Mutating a nanobody against ferrous iron transport protein A

Our target is ferrous iron transport protein A from the TACK group: MEAVSLDSVREGARVTVLQINGDGWVRRLYQMGVLPGSKLEVVFNRGFGPLIVRVGDTEISIGRGIARKILVRVDES

Our starting nanobody, numbered sequentially along the chain, is: EVQLQASGGGLVQAGGSLRLSCAASGSGFTVFSWAWYRQSPGKERELVAKSAYGSTTYADSVKGRFTISNDAAKNTVDLQMNSLKPEDTAVYYCNANIYFPGFPIQPLQDVWGQGTQVTVSS

Predicted structure:
């Protein structure tokens, strides 16, 4: 029971993308390197507004509504 | 288009103080983080201070003497420089990482201001 939506993940946590639900922004996410299997670090999440996540060496802004559609597993560390 | 305008540089005697300011202009963006860098002749640009993620970071050479602060409502960042030394003489550059909320998926963008000269005489 470890799958959660990305928008609920605390700052500093590292996650692995499990799946992306929905149809509107999937191609854009893939272009930014966010797809099933991707490793992300949640750099910024205040519970409102966008999240900032790190994908490789790039920090990207993801709107909260879109982050809610990204299912992830929080990685232990 | 987002532009950064830095100000507040000048000539000051050792032991003195200066306050640098940097303002972001344009529309539709939000500043995620601010930084000040400096570059002396013959040396590489170095980070002086950064305000990001609700925290601040300073170069060891300025800790305790310099303070970074920002005003989100005005889209400005300041660098208060106290106890200045001749070694602080450099061109100071402000830097921002920004995003545009109207684009819900985007990389943060790196924006630089023009340098402002700080000269500290002995």
């Amino acid at each position: 029971m470890e799958a959660v939506s990305l928008d609920s993940v605390r700052e500093g946590a590292r996650v692995t993308v499990l799946q992306i639900n929905g149809d509107g922004w999937v191609r854009r996410l893939y272009q930014m390197g966010v797809l099933p299997g991707s490793k992300l670090e949640v750099v910024f999440n205040r519970g409102f507004g966008p999240l900032i996540v790190r994908v490789g060496d790039t920090e990207i802004s993801i709107g909260r509504g879109i982050a809610r559609k990204i299912l992830v597993r929080v990685d232990e560390s | 288009e987002v532009q950064l305008q830095a100000s507040g540089g000048g000539l000051v005697q050792a032991g003195g103080s200066l306050r640098l300011s940097c303002a972001a202009s344009g529309s539709g963006f939000t500043v995620f983080s601010w930084a000040w860098y400096r570059q002396s002749p013959g040396k590489e640009r170095e980070l002086v201070a950064k305000s990001a993620y609700g925290s601040t970071t300073y170069a060891d050479s300025v800790k305790g003497r310099f303070t970074i602060s920002n005003d989100a409502a005005k889209n400005t960042v300041d660098l208060q420089m106290n106890s200045l030394k001749p070694e602080d003489t450099a061109v100071y550059y402000c830097n921002a990482n920004i995003y545009f909320p109207g684009f819900p998926i985007q990389p943060l963008q790196d924006v630089w201001g023009q340098g402002t000269q700080v000269t500290v005489s002995s």

Every structure and every change in binding we discuss is a computer prediction rather than a measurement.

We begin in the nanobody's CDR3, with arginine in place of Pro107 and phenylalanine in place of Leu108. The proline rests on the target's Met32, and the leucine on its Ile52 and Glu59. Computed binding goes down sharply. No reliable pose emerges to explain why, and the starting design remains the incumbent, our best so far.

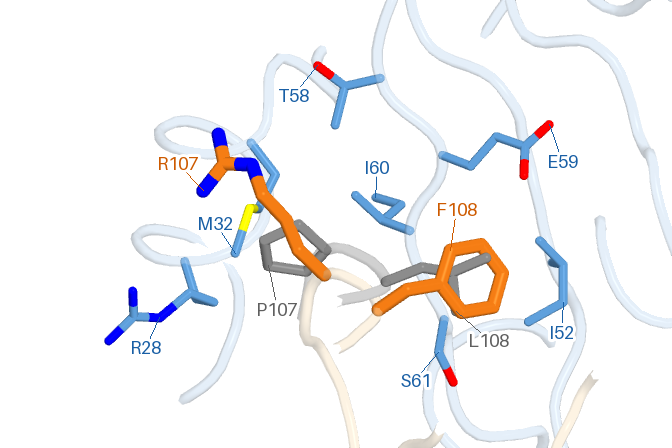
Arginine in place of Pro107 and phenylalanine in place of Leu108 near target Met32, Ile52 and Glu59, with old side chains gray, new ones orange and target residues blue. Each close-up shows one of several predicted models, with close polar atoms joined by dashes; a bond that most other predictions lack is treated as absent in the text.

Next come tyrosine in place of Gly54, lysine in place of Asn97 and glycine in place of Asp110. Gly54, in CDR2, grazes the target's Arg46, while the two CDR3 residues make no lasting contact. The combination is predicted to improve binding and becomes the incumbent. Tyr54 reaches the target's Glu11, Arg46 and Val43 backbone, and Lys97 forms a salt bridge with its Glu59. Either addition could account for the gain.

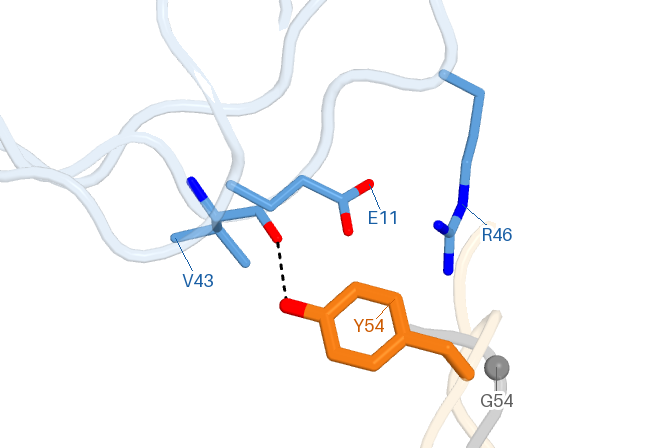
Tyrosine in place of Gly54, with target Glu11, Val43 and Arg46.

Now take leucine in place of Phe32 in CDR1, with alanine in place of both Tyr53 and Pro107. On the target, Phe32 covers Phe44 and Ile52, Tyr53 meets Phe44 and Arg46, and Pro107 touches Met32. This candidate is computed to be strongly unfavorable. Leu32 keeps only the target's Ile52, and both alanines hardly reach the surface, so lost packing is the likely cause.

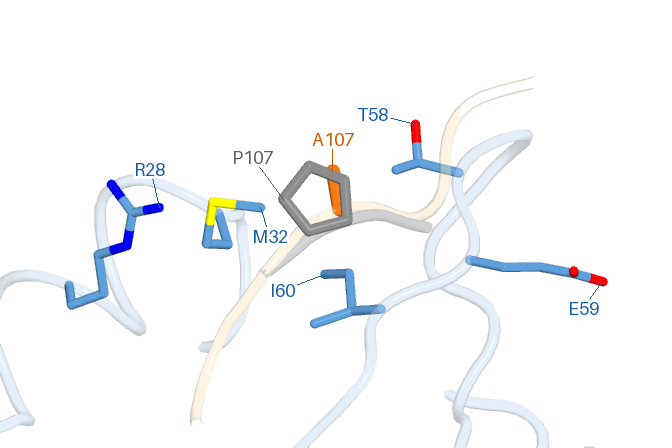
Alanine in place of Pro107, with target Met32, Thr58 and Ile60.

Suppose we put arginine in place of Tyr53, asparagine in place of Pro104 and serine in place of Pro107. Alongside the contacts just described, Pro104 lies against the target's Trp25 and Ile66. Computed binding is essentially unchanged, and the incumbent stays. Arg53 pairs with the target's Glu11 but approaches its positive Arg46, while Asn104 loses the tryptophan contact and keeps a backbone bond to target Gly63. Gains and losses may cancel.

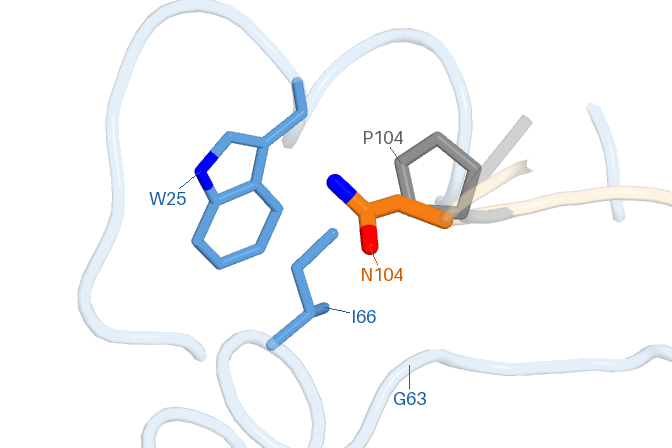
Asparagine in place of Pro104, with target Trp25, Gly63 and Ile66.

Our next candidate has glutamate in place of Ile105 and leucine in place of Gln106. The isoleucine nestles among the target's Trp25, Arg28, Leu29 and Ile66, and the glutamine bonds backbone to backbone with its Ser61. The pair underperforms badly in silico, with no trustworthy pose. A charge in that largely greasy pocket is plausibly costly, though either mutation could be responsible.

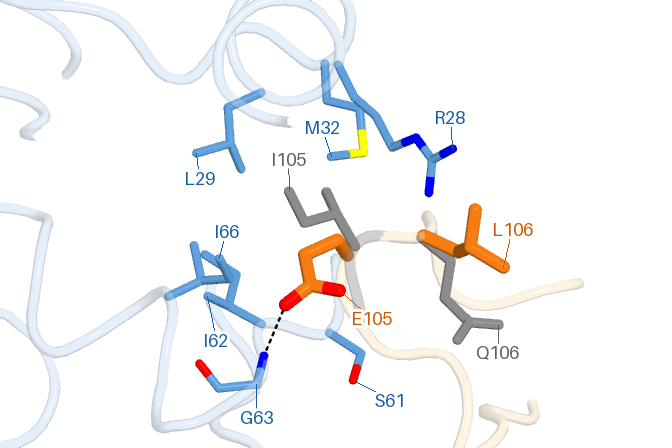
Glutamate in place of Ile105 and leucine in place of Gln106, with target Arg28, Leu29 and Ser61.

What about phenylalanine in place of Tyr99 and arginine in place of Pro107? These CDR3 residues touch the target at Pro50 and Ser61, and at Met32, respectively. Predicted binding holds level, so neither is kept. Phe99 preserves the ring's contacts and adds target Ile52, while Arg107 bonds to the backbone of target Gln31. With arginine tolerated here, suspicion for our first result shifts toward Phe108.

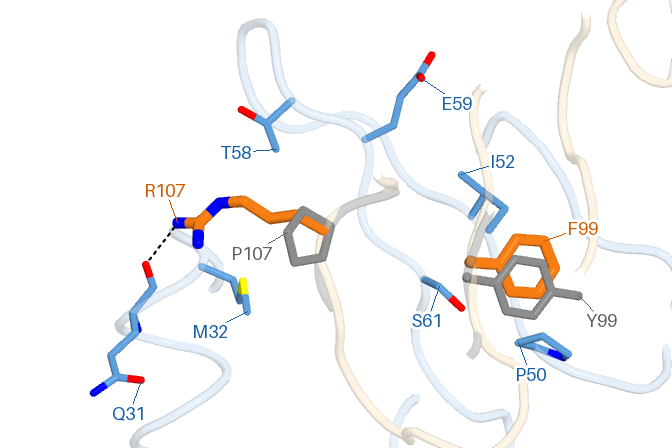
Phenylalanine in place of Tyr99 and arginine in place of Pro107, with target Gln31, Met32, Pro50 and Ile52.

Consider leucine in place of Phe32 with lysine in place of Leu108. Both original residues lean on the target's Ile52. The mutations are predicted to impair binding severely. The complex has no dependable pose, but a charged lysine seems ill suited to covering that hydrophobic side chain.

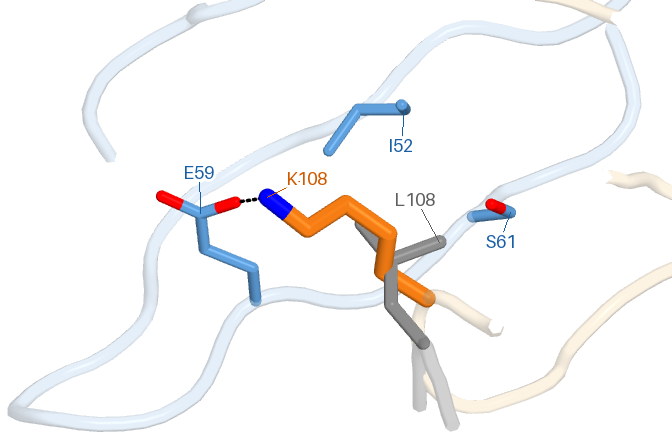
Lysine in place of Leu108, with target Ile52, Glu59 and Ser61.

Now we have alanine in place of Phe32 and arginine in place of Pro101. The phenylalanine sits on the target's Phe44 and Ile52, while the CDR3 proline has no regular partner. Computed binding goes up, and both are carried forward. Ala32 only brushes the target and Arg101 stays free, but the nanobody's Tyr53 gains contacts with target Val43 and Ile52 and a hydrogen bond to Glu59. Removing one ring may let another settle in, although the two mutations are not tested separately.

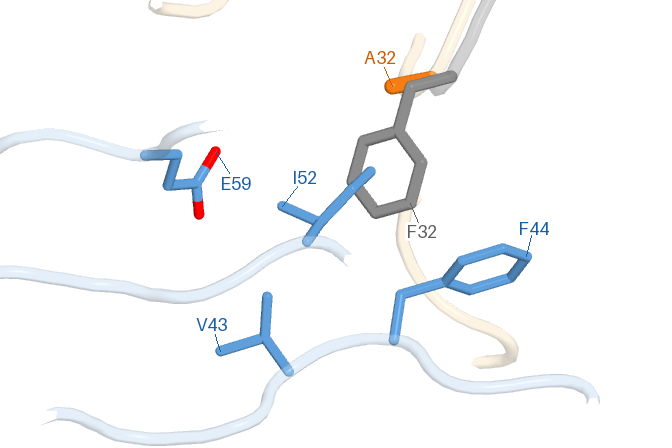
Alanine in place of Phe32, with target Val43, Phe44, Ile52 and Glu59.

In CDR2, we turn to glycine in place of Tyr54 and threonine in place of Ser55. The tyrosine touches the target's Glu11 and hydrogen-bonds to its Arg46, and the serine has no stable contact. This is computed to be favorable, giving us a new incumbent. Neither new residue holds on to the target, so contacts do not explain the gain. Tyr54, at least, appears dispensable by now.

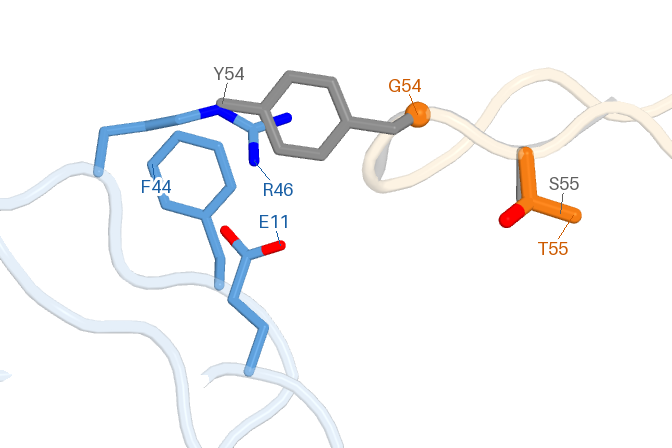
Glycine in place of Tyr54 and threonine in place of Ser55, with target Glu11, Phe44 and Arg46.

Next is histidine in place of Tyr53 and aspartate in place of Ile105. The tyrosine now spans the target's Val43, Phe44, Ile52 and Glu59, and the isoleucine fills the pocket by its Trp25. Computed binding falls steeply. His53 keeps all those partners except Phe44. Asp105 makes hydrogen bonds but abandons target Trp25 and Leu29, while the nanobody also loses its Lys97 salt bridge and Pro104 backbone bond. Polar bonds probably cannot repay the lost hydrophobic burial.

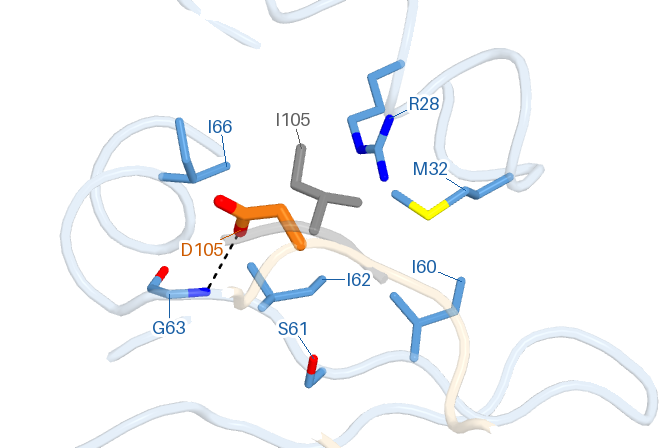
Aspartate in place of Ile105, with target Arg28, Ser61, Gly63 and Ile66.

Then we try isoleucine in place of Phe103, which has no steady partner, and leucine in place of Ile105, in that same pocket. The candidate outperforms the incumbent in silico and replaces it. Leu105 retains the target's Trp25, Arg28 and Leu29 and trades Ile66 for Met32, while Ile103 stays unengaged. Leucine's branching may fit the helix better, though we cannot credit it alone.

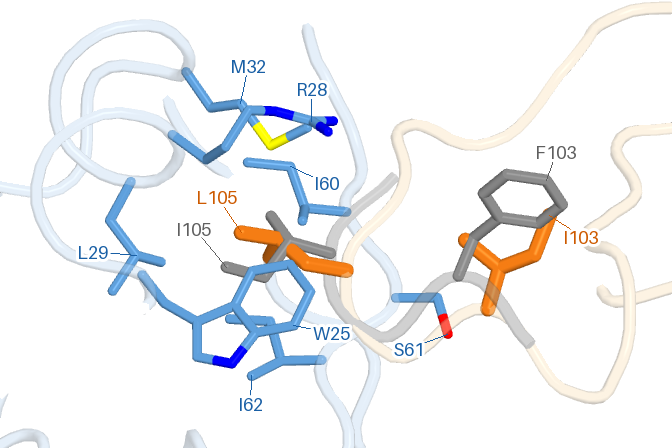
Isoleucine in place of Phe103 and leucine in place of Ile105, with target Trp25, Leu29 and Met32.

Here is aspartate in place of both Gly102 and Gly110, CDR3 residues without persistent target contacts. The pair is computed to be neutral, and we keep the glycines. Neither aspartate engages the target, which may be why the charges matter so little.

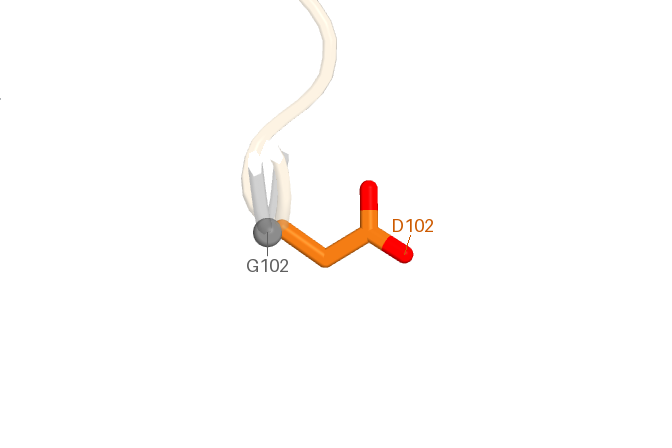
Aspartate in place of Gly102, with no target residue near enough to be drawn.

Now put serine in place of Leu105 and phenylalanine in place of Leu108. The first leucine occupies the helical pocket, and the second lies across the target's Ile52, Glu59, Ile60 and Ser61. This is predicted to impair binding greatly, and once again a candidate with Phe108 has no credible pose. Serine may be too small and polar, the ring too bulky, or both.

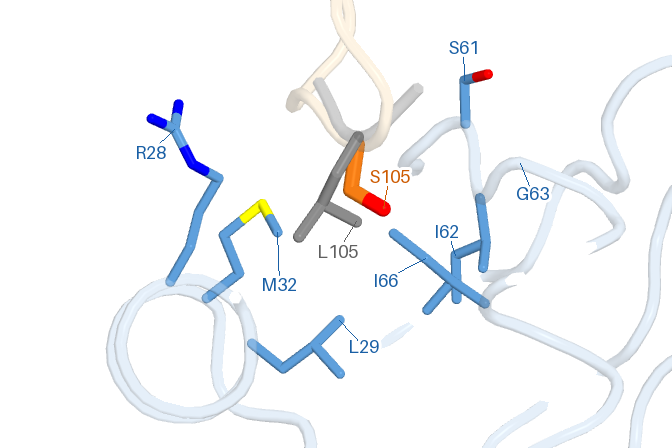
Serine in place of Leu105, with target Arg28, Leu29 and Met32.

Another candidate carries isoleucine in place of Tyr53 and histidine in place of Tyr99. Tyr53 covers the patch around the target's Phe44, and Tyr99 touches its Pro50, Ile52 and Ser61. Computed binding goes down. On the target, Ile53 reaches only Phe44 and His99 only Ser61, suggesting that these smaller side chains cover the strands less well.

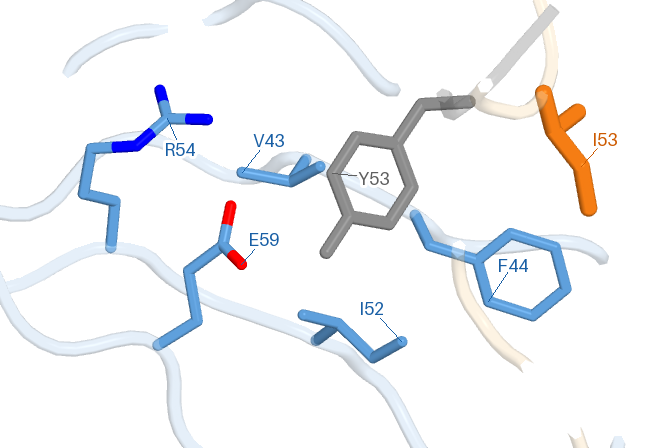
Isoleucine in place of Tyr53, with target Val43, Phe44, Ile52 and Glu59.

What happens with serine in place of Tyr53 and isoleucine in place of Leu105? The tyrosine's partners include the target's Phe44 and Glu59, and the leucine's include its Met32. The result is computed to be unfavorable. Ser53 merely skims target Val43 and Phe44, and Ile105 returns from target Met32 to Ile66. Losing the ring and undoing the earlier leucine mutation may both contribute.

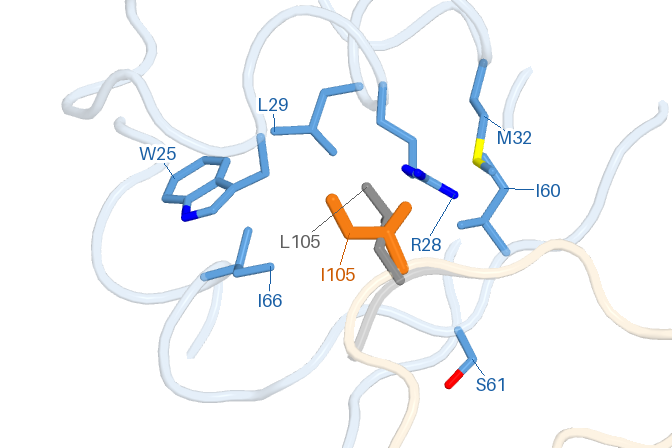
Isoleucine in place of Leu105, with target Trp25, Met32 and Ile66.

We move to phenylalanine in place of Gln106 and methionine in place of Leu108, residues whose backbones pair with the target's Ser61 and Glu59. This candidate underperforms by a wide margin in silico. Both backbone bonds survive, and Met108 loses only target Ile60, so the contacts hardly explain a drop this large.

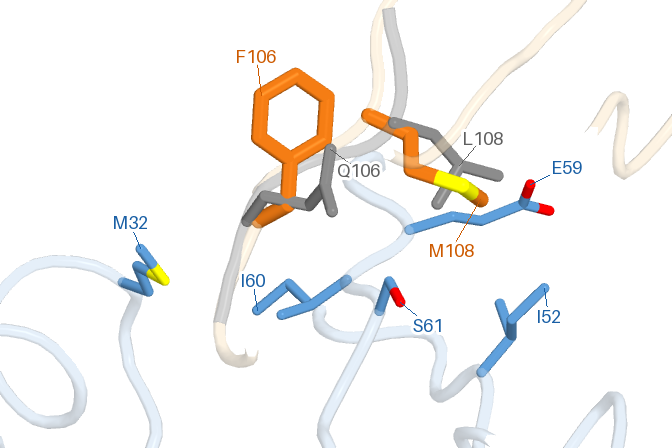
Phenylalanine in place of Gln106 and methionine in place of Leu108, with target Glu59, Ile60 and Ser61.

Take glutamine in place of Tyr99, phenylalanine in place of Pro104 and glutamine in place of Leu105. The tyrosine covers the target's Pro50, Ile52 and Ser61, while the proline and leucine both rest on its Trp25. The trio is predicted to impair binding heavily. Each glutamine finds a hydrogen bond, but Gln99 gives up target Pro50 and Ile52, and neither Phe104 nor Gln105 packs against the tryptophan. Lost hydrophobic contact again seems the likely cost.

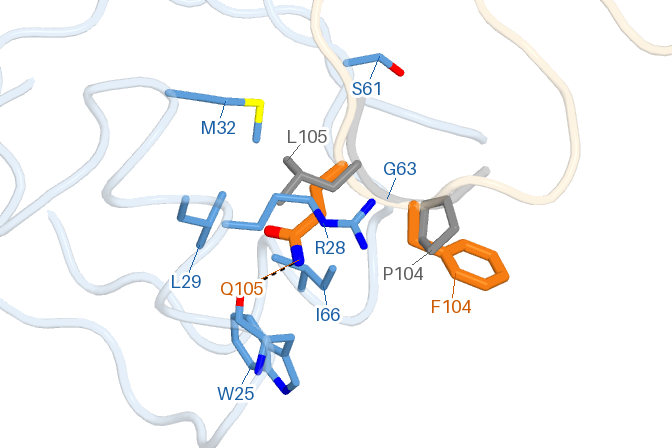
Phenylalanine in place of Pro104 and glutamine in place of Leu105, with target Trp25, Arg28, Leu29 and Met32.

Now consider phenylalanine in place of Tyr53 and leucine in place of Gln106. The tyrosine hydrogen-bonds to the target's Glu59, and the glutamine's backbone to its Ser61. Computed binding goes down a long way. Phe53, lacking the hydroxyl, loses its hydrogen bond and its contact with target Phe44, while Leu106 keeps the backbone pairing. The hydroxyl may matter, but some harsher mutations at 53 have cost less, and every candidate replacing Gln106 fares very poorly, so the glutamine may matter too.

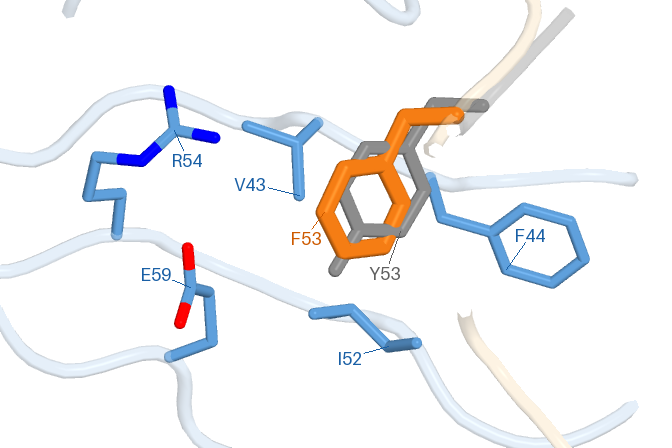
Phenylalanine in place of Tyr53, with target Val43, Phe44, Ile52 and Glu59.

Our best design overall is the incumbent that gains Ile103 and Leu105: EVQLQASGGGLVQAGGSLRLSCAASGSGFTVASWAWYRQSPGKERELVAKSAYGTTTYADSVKGRFTISNDAAKNTVDLQMNSLKPEDTAVYYCNAKIYFRGIPLQPLQGVWGQGTQVTVSS

It also carries Ala32, Thr55, Lys97, Arg101 and Gly110, with position 54 back at glycine. It far outperforms the starting nanobody in silico, and its interface is predicted with confidence.

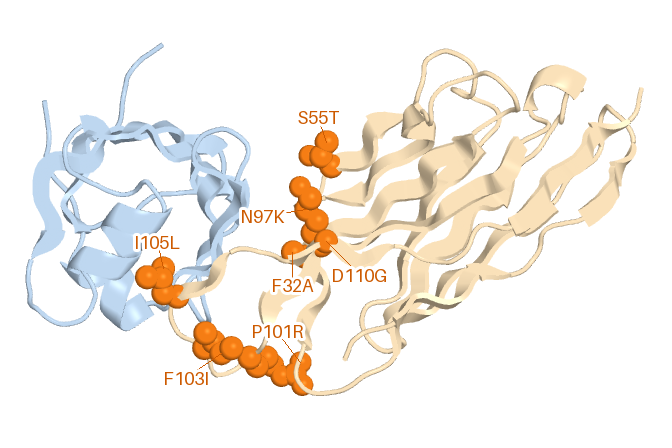
The whole final complex, with the target pale blue, the nanobody pale orange and the side chains that differ from the start as orange spheres.

So what does this target want? The predictions favor a CDR3 whose backbone at 104, 106 and 108 pairs with the target's Gly63, Ser61 and Glu59. Along that stretch they favor two hydrophobic anchors: a leucine, or perhaps less well an isoleucine, at 105 in the pocket by target Trp25 and Leu29, and a leucine at 108 over target Ile52. Glutamine is worth keeping at 106, although its contacts do not show why. Over the target's strands, they favor tyrosine at 53, bonded to target Glu59 and possibly helped by a small residue at nanobody position 32, and tyrosine or phenylalanine at 99.

Position 107 seems more forgiving. Since the mutations always come in groups, individual blame is uncertain, but the predictions argue against polar or charged residues at 105, phenylalanine or lysine at 108, greasy replacements at 106, and smaller side chains at 53 and 99.